# A helical minibinder against bacterial aspartate 1-decarboxylase

Target, bacterial aspartate 1-decarboxylase: MASDRSPKHPRKRPATARRSRRADHPTTASGRAAGVGTGSKICQRIGMHIRMFWSKIHRATITHADLHYEGSCTIDADLMDAAKIVTNQELHVWNVTRGTRLVTYAIEGERGSGVICMNGAAAHLNAPGELVILATYCDMTPEEAKRHIPTVVQVDAENRIAHIRDELPGPALRAI

Starting binder, 64 residues: SLDEEFAEIAAGLDSDDPAAREAAEARLDELIATMPPEEILEKVRPNEKQSTYAVRKLRRLGKL

Computed backbone of the complex, before any changes:
């Protein structure tokens, strides 16, 4: 079984039924005929990106800590899929039990295992049995940010997916 | 010895044989039910699968 996780290159992706991305490029010659685009901060500078909360795995239990490996956090691949986390993605670890935070990156653990393993230096601040929030961020334009809703994966005591939902509003907007 | 028993369980959990894995899980369940949680966590520490299994079980049992 040589290497089957590999090449996801160009498979003939289903080129048709896609929600056509053509629909929204109407910049017709006059798309923004208002003429404001030249010199406006909408040109290049307004194309800047801001960093937005993307997803989290909420209150998972750390299941292992290994000081000998390079810094990373091993996460059950089912949880990574649910939280839209890919291998080597920057990962923020908020330790609920200790009140500490660190930044590392995610690597895949055995699917279905429930593993959450803190590797390397991360193991100094995180021990089996403690609760963590594993959070990711992404860059997007301000316009995309207005429509963005982060993903929350809630797990049970055994790190099995209990719910996948949209991030709740802040305290002033929560229902009682 | 106890250390040898935990090492055998870890090898069983790493086995490709489903029956060996089930037997290892059953044996580990017995130890988890009868030993202090802190001792379990220390004994399973060298092996990721064993530690993960034990932590999940102890949480389910309310012992963490």
């Amino acid at each position: 079984m040589a290497s089957d996780r590999s090449p996801k290159h160009p498979r003939k992706r289903p080129a048709t039924a896609r929600r056509s991305r053509r629909a929204d490029h109407p910049t017709t010659a006059s798309g923004r005929a208002a003429g404001v685009g030249t010199g406006s901060k909408i040109c290049q500078r307004i194309g800047m990106h801001i960093r937005m909360f993307w997803s989290k795995i909420h209150r998972a239990t750390i299941t292992h800590a290994d000081l000998h490996y390079e810094g990373s956090c091993t996460i059950d691949a089912d949880l990574m899929d649910a939280a839209k986390i890919v291998t080597n993605q920057e990962l923020h670890v908020w330790n609920v039990t200790r009140g500490t935070r660190l930044v590392t990156y995610a690597i895949e653990g055995e699917r279905g295992s429930g593993v959450i393993c803190m590797n390397g230096a991360a193991a100094h601040l995180n021990a089996p049995g403690e609760l963590v929030i594993l959070a990711t961020y992404c860059d997007m334009t301000p316009e995309e940010a207005k429509r963005h809703i982060p993903t929350v994966v809630q797990v049970d005591a055994e790190n099995r997916i209990a719910h996948i939902r949209d991030e709740l509003p802040g305290p002033a907007l929560r229902a009682i | 010895s106890l250390d040898e028993e935990f090492a055998e369980i870890a090898a069983g959990l790493d086995s490709d044989d489903p029956a060996a894995r089930e037997a290892a899980e059953a044996r580990l369940d017995e130890l988890i039910a009868t030993m202090p949680p802190e001792e379990i966590l220390e004994k399973v520490r060298p092996n990721e699968k064993q530690s993960t299994y034990a932590v999940r079980k102890l949480r389910r049992l309310g012992k963490l």

The site combined strand residues of the target, including T61, T63's neighbor H64, and C117, with loops carrying T63, E110, S113 to V115 and E158. The binder met it mainly through its fourth helix, from E48 to R60. All structures were modelled and all effects came from comparing predicted interfaces, so nothing here was measured.

Each variant was made from the reference, the best design up to that point, and compared with it. Mutations always refer to the binder.

## R56->Q and R59->K

Both mutations replaced arginines of the fourth helix. R56 had hydrogen-bonded to the target backbone at S113 and E158 and rested against G114, close to the like charge of target R160. R59 had hydrogen-bonded to target T61 and the backbone of G129, and lay against L131 and A157.

Predicted binding was much weaker, and the variant could not be placed reliably. Arginine can donate hydrogen bonds in several directions at once, which the shorter glutamine and lysine may have failed to reproduce. Their separate effects were unknown.

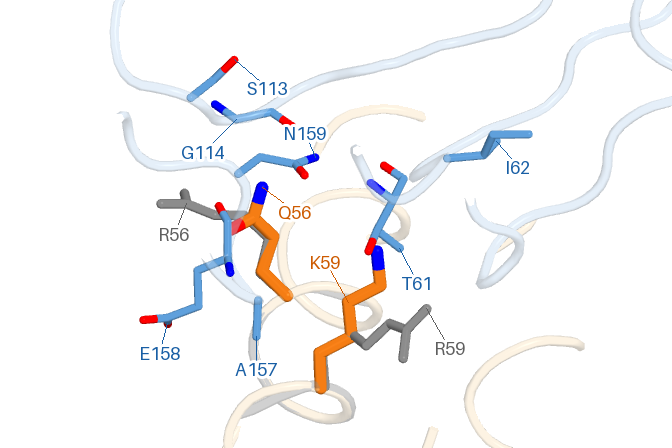
R56->Q and R59->K overlaid on the reference pose near target T61, S113, G114, A157 and E158, with old side chains gray, new ones orange and target residues blue. Throughout, dashed lines are the polar contacts of just the one model drawn; some don't hold up in repeat predictions, and the text doesn't count them.

## R45->K

R45, in the third helix, had made a backbone hydrogen bond to target H64.

The variant came out ahead in the prediction and became the reference. K45 kept the same bond, which needs no particular side chain, so its contacts did not explain the gain.

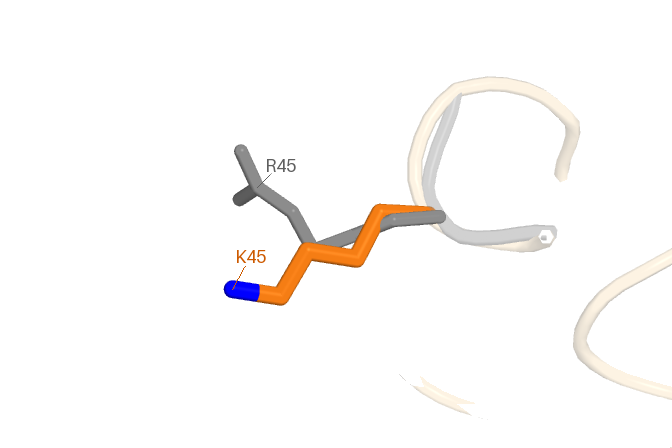
R45->K, with no target residue near enough to be drawn.

## K49->R

K49, early in the fourth helix, had formed a salt bridge with target E110.

The result was a large predicted loss, with no dependable binding mode. Arginine preserves the positive charge, so the contacts offered no clear explanation. Even a conservative exchange could unsettle the model in this background.

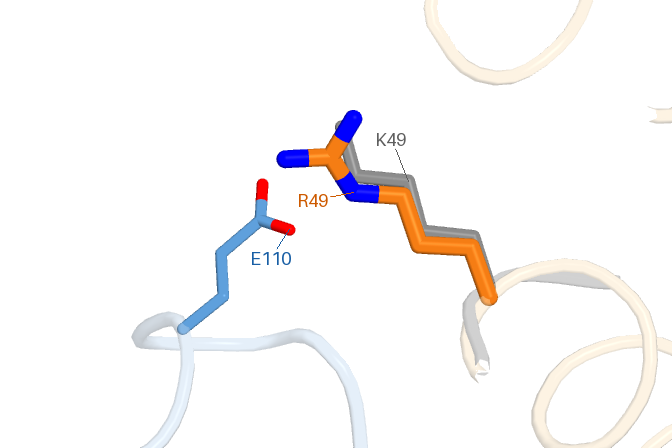
K49->R overlaid on the reference pose beside target E110.

## I32->F and R60->E

I32, in the second helix, had no steady contact with the target. R60 lay against target E158 and, in this reference, formed a salt bridge with it.

The variant fell far behind in the prediction, and its position on the target was uncertain. Reversing the charge would set one carboxylate against another, a plausible cause, although the bulkier F32 might also have disturbed the binder's fold.

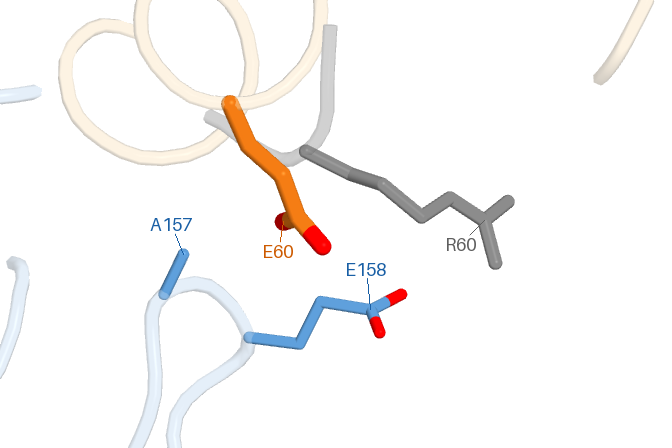
R60->E overlaid on the reference pose near target A157 and E158.

## E48->T and R56->I

E48 had rested on target H64 and V115, while R56 had bonded to the backbone of target S113 and E158.

Predicted binding weakened sharply, and no trustworthy pose emerged. An isoleucine side chain cannot donate hydrogen bonds, and threonine has less reach than glutamate. Both also branch at the beta carbon, which helices tend to disfavor, so either could have contributed.

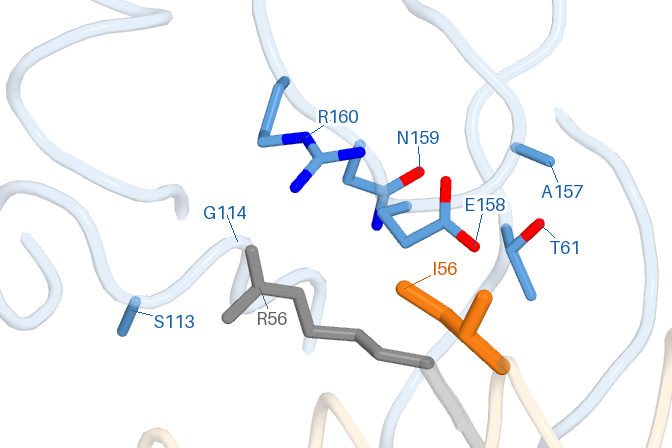
R56->I near target S113, G114, E158 and R160.

## P46->V and R59->S

P46, in the loop before the fourth helix, had only grazed target H64. R59 had reached target T61, G129 and A157.

This pair brought a large predicted loss and left the docking unresolved. Serine was probably too short to span the arginine's partners, though a cost from the loop mutation could not be excluded.

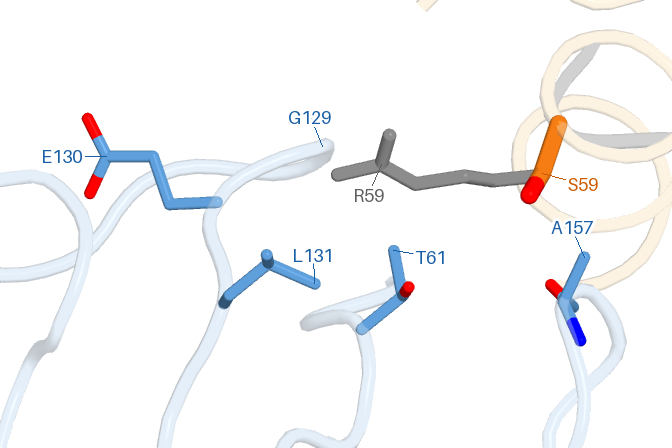
R59->S overlaid on the reference pose near target T61, G129, L131 and A157.

## S51->L, R56->T and R59->K

S51 had hydrogen-bonded to the backbone of target T63 and sat against H64. R56 and R59 had supplied the bonds to target S113, E158, T61 and G129.

The variant came out far behind in the prediction, without a credible placement. Leucine has no hydroxyl, and both arginines were gone as well. Much of the helix's polar attachment had probably been removed at once.

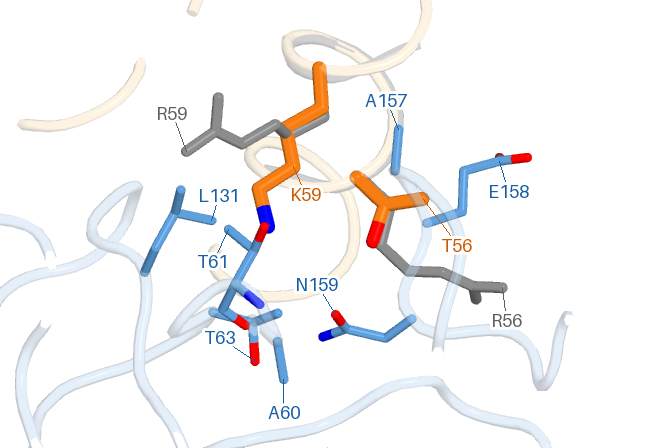
R56->T and R59->K overlaid on the reference pose near target T61, T63, A157 and E158.

## P46->Y and V55->L

P46 had brushed target H64, and V55, midway along the fourth helix, had rested against target T63.

Predicted binding was far weaker, and the model settled on no reliable arrangement. Both mutations added bulk. Leucine may have crowded T63, or tyrosine may have fitted the loop poorly.

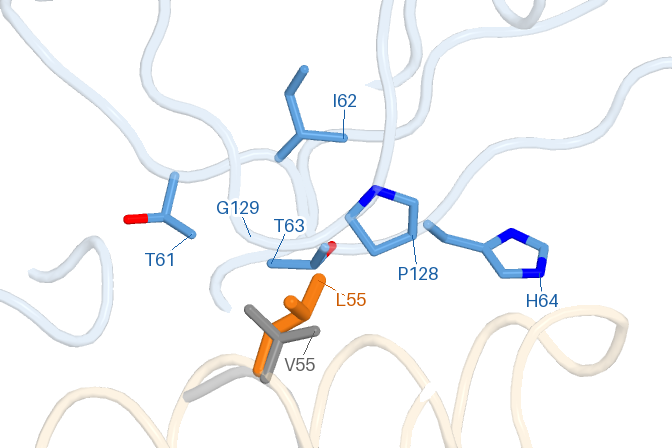
V55->L overlaid on the reference pose near target T61, T63, H64 and P128.

## K49->H and R56->V

K49 had paired with target E110, and R56 had reached the target backbone at S113 and E158.

A large predicted loss followed, with the pose again in doubt. Histidine is short and mostly neutral at physiological pH, making it a poor salt-bridge partner, and valine has no side-chain donor. Polar attachments at both positions were probably lost.

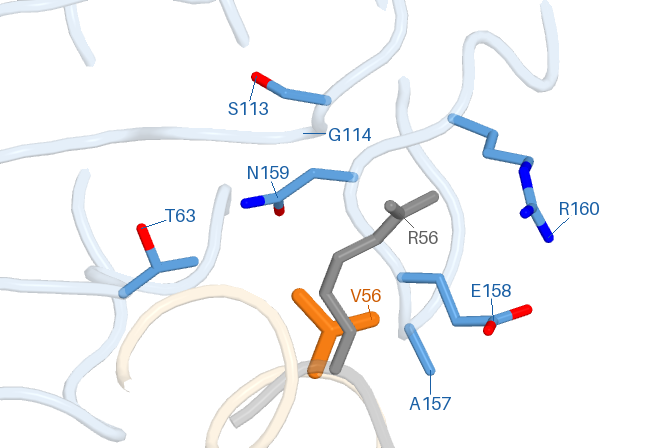
R56->V overlaid on the reference pose near target S113, G114, E158 and R160.

## S51->A and L61->E

S51 had bonded to the backbone of target T63 and touched H64. L61, in the fourth helix, had made no lasting target contact.

The variant finished far behind in the prediction. A51 still touched H64 but had lost the hydrogen bond, while E61 stayed clear of the target. The missing hydroxyl was the likelier cause, although this pair alone could not establish that.

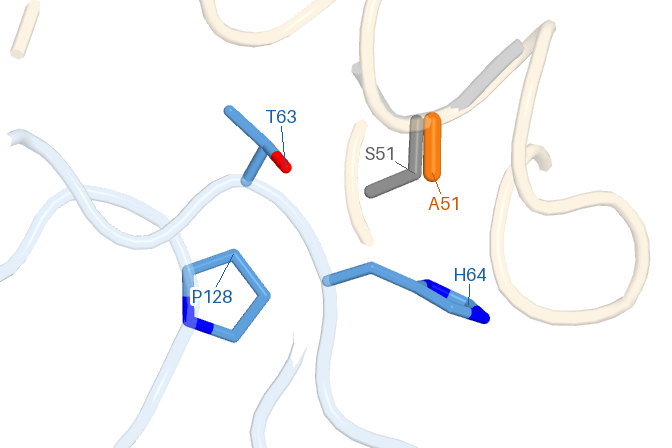
S51->A near target T63, H64 and P128.

## T34->E, E48->M and K49->R

T34, in the second helix, had no regular partner on the target. E48 had lain on target H64 and V115, and K49 had formed the salt bridge to E110.

Predicted binding was stronger, and all three mutations entered the reference. M48 retained H64 and V115 and also reached C117, R49 kept the salt bridge, and E34 made no steady contact. A flexible, nonpolar methionine plausibly suited the valine and cysteine better than a carboxylate had, but its contribution was not isolated. K49->R alone had caused a large predicted loss, so its effect evidently depended on the accompanying residues.

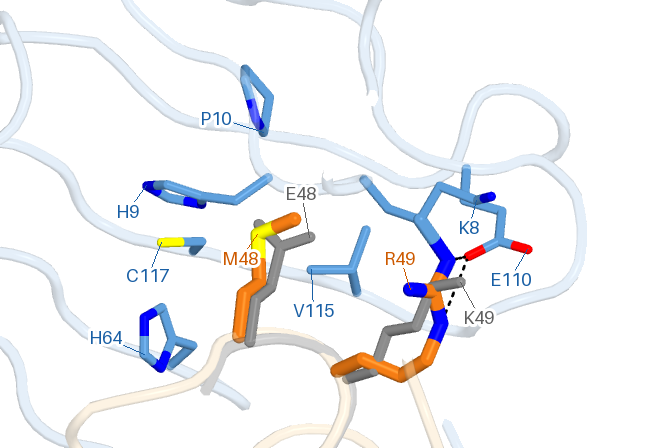
E48->M and K49->R near target H64, E110, V115 and C117.

## P46->G and L61->E

P46 had made only glancing contact with target H64, and L61 had no steady contact.

The pair gave a predicted gain and was carried forward. Neither new residue engaged the target consistently, so direct contacts did not account for it. Glycine may have let the loop relax and seat the fourth helix better. The presence of E61 here also strengthened the inference that S51->A had driven the earlier loss.

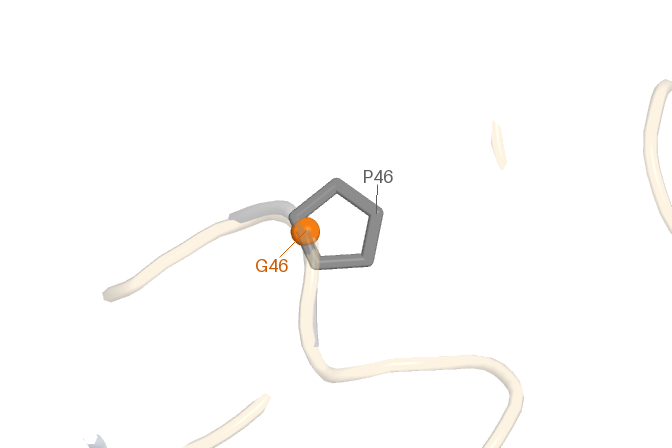
P46->G, with no target residue within drawing range.

## R27->K and L31->K

R27 and L31 both belonged to the second helix, and neither had touched the target consistently.

Predicted binding was essentially unchanged, and the reference was retained. The lysines also stayed off the target, consistent with this part of the helix having little role in recognition.

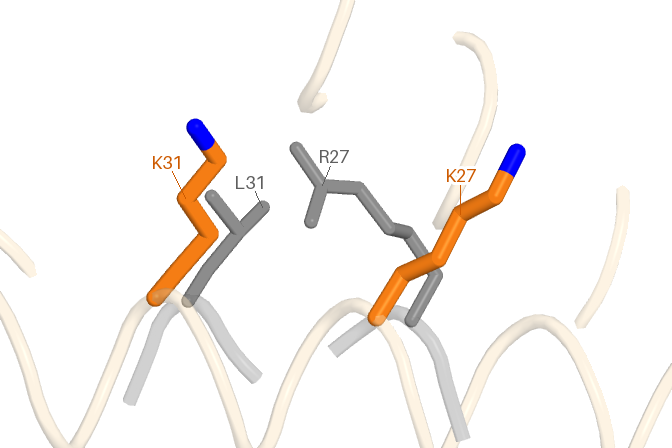
R27->K and L31->K, with no target residue close enough to appear.

## K45->L, S51->N and R59->E

By this stage K45 only skimmed target H64. S51 still bonded to the backbone of target T63, and R59 to T61 and the backbone of G129.

The variant trailed far behind in the prediction and could not be docked with confidence. Glutamate cannot replace arginine as a donor to a backbone carbonyl, and asparagine would alter the geometry at T63. The three effects could not be separated.

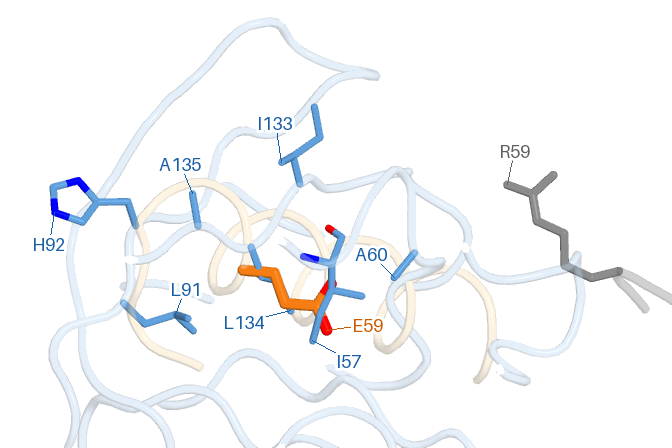
R59->E overlaid on the reference pose, with target I57, A60, L91, H92 and I133 among the residues drawn.

## S51->N

Here S51, with its bond to the backbone of target T63 and its contact with H64, was mutated alone.

Predicted binding was much weaker, with no reliable pose. Asparagine can form hydrogen bonds, but it is larger than serine and holds its polar atoms farther out. Together with the alanine and leucine variants, this suggested a need for both small size and a well-placed hydroxyl. The mutation could also have sufficed to explain the preceding loss.

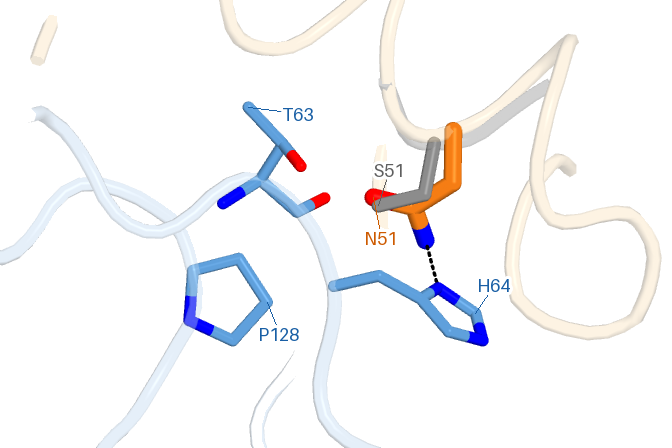
S51->N near target T63, H64 and P128.

## G46->S, M48->E and R49->K

G46 had no steady target contact, M48 had covered target H64, V115 and C117, and R49 had paired with E110. The latter two mutations restored the starting residues.

The outcome was a large predicted loss. S46 lightly touched H64, E48 kept H64 and V115 but lost C117, and K49 made only marginal contact with E110. This supported the value of M48 and R49 together, though the loop mutation may have shared responsibility.

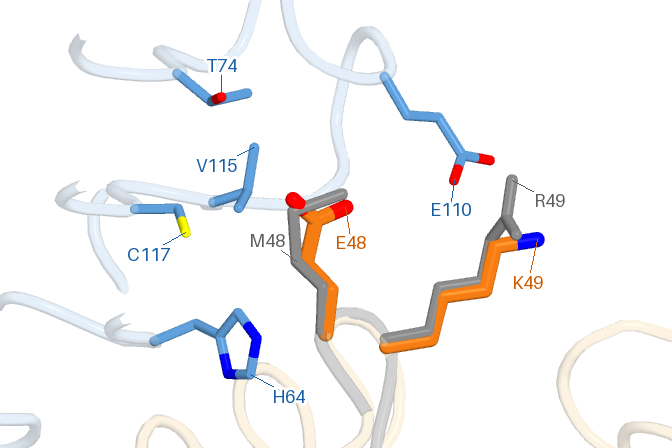
M48->E and R49->K near target H64, T74, E110, V115 and C117.

## M48->L, R49->H and L64->G

M48 had lain across target H64, V115 and C117, and R49 had bridged to E110. L64, the binder's last residue, had just reached target G129.

The variant came out far behind in the prediction, and its placement was unreliable. Histidine probably could not sustain the salt bridge, and branched leucine may have lacked methionine's reach. Any effect of the terminal glycine was unresolved.

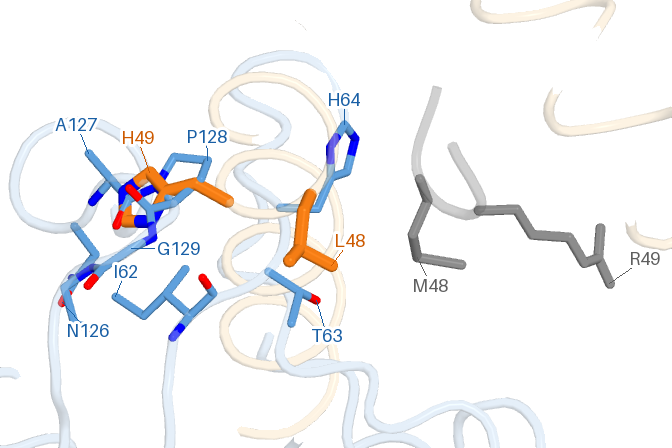
M48->L and R49->H overlaid on the reference pose, with target T63, H64, P128 and G129 among the residues drawn.

## The resulting design

The best design overall was the reference established by P46->G and L61->E, which also carried T34->E, R45->K, E48->M and K49->R. Its predicted binding was much stronger than that of the starting binder, and its interface was modelled with confidence.

Final binder: SLDEEFAEIAAGLDSDDPAAREAAEARLDELIAEMPPEEILEKVKGNMRQSTYAVRKLRREGKL

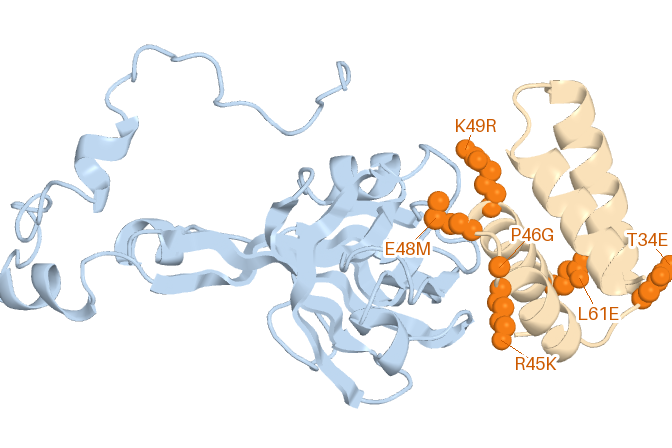
The final complex, with the target pale blue, the binder pale orange and side chains that differ from the start shown as orange spheres.

## What the target wanted from a binder

The predictions favored a helix that combined polar attachments with a small nonpolar patch. At one end, they preferred binder M48 over target H64, V115 and C117, together with R49 opposite E110. Arginine was favored there only in combination with other mutations.

In the middle, they favored small side chains around target T63. The serine at binder position 51 had the most direct support, since replacing it alone caused a large predicted loss. T52 hydrogen-bonded to T63 and touched V115 but was never varied, and V55 provided compact nonpolar contact.

At the other end, they favored long, positively charged donors: binder R56 for the target backbone at S113 and E158, R59 for T61 and the backbone of G129, and R60 for the charge of E158. Every variant that replaced one of these fell far behind in the prediction, although each carried other mutations too.

The predictions argued against shortening those arginines, putting an acid opposite E158, offering histidine to E110, or losing the hydroxyl at position 51, and more tentatively against added bulk at 46 or 55. They were most permissive away from the contact face, where binder positions 27, 31, 34 and 61 accepted charged residues and the loop accommodated glycine at 46.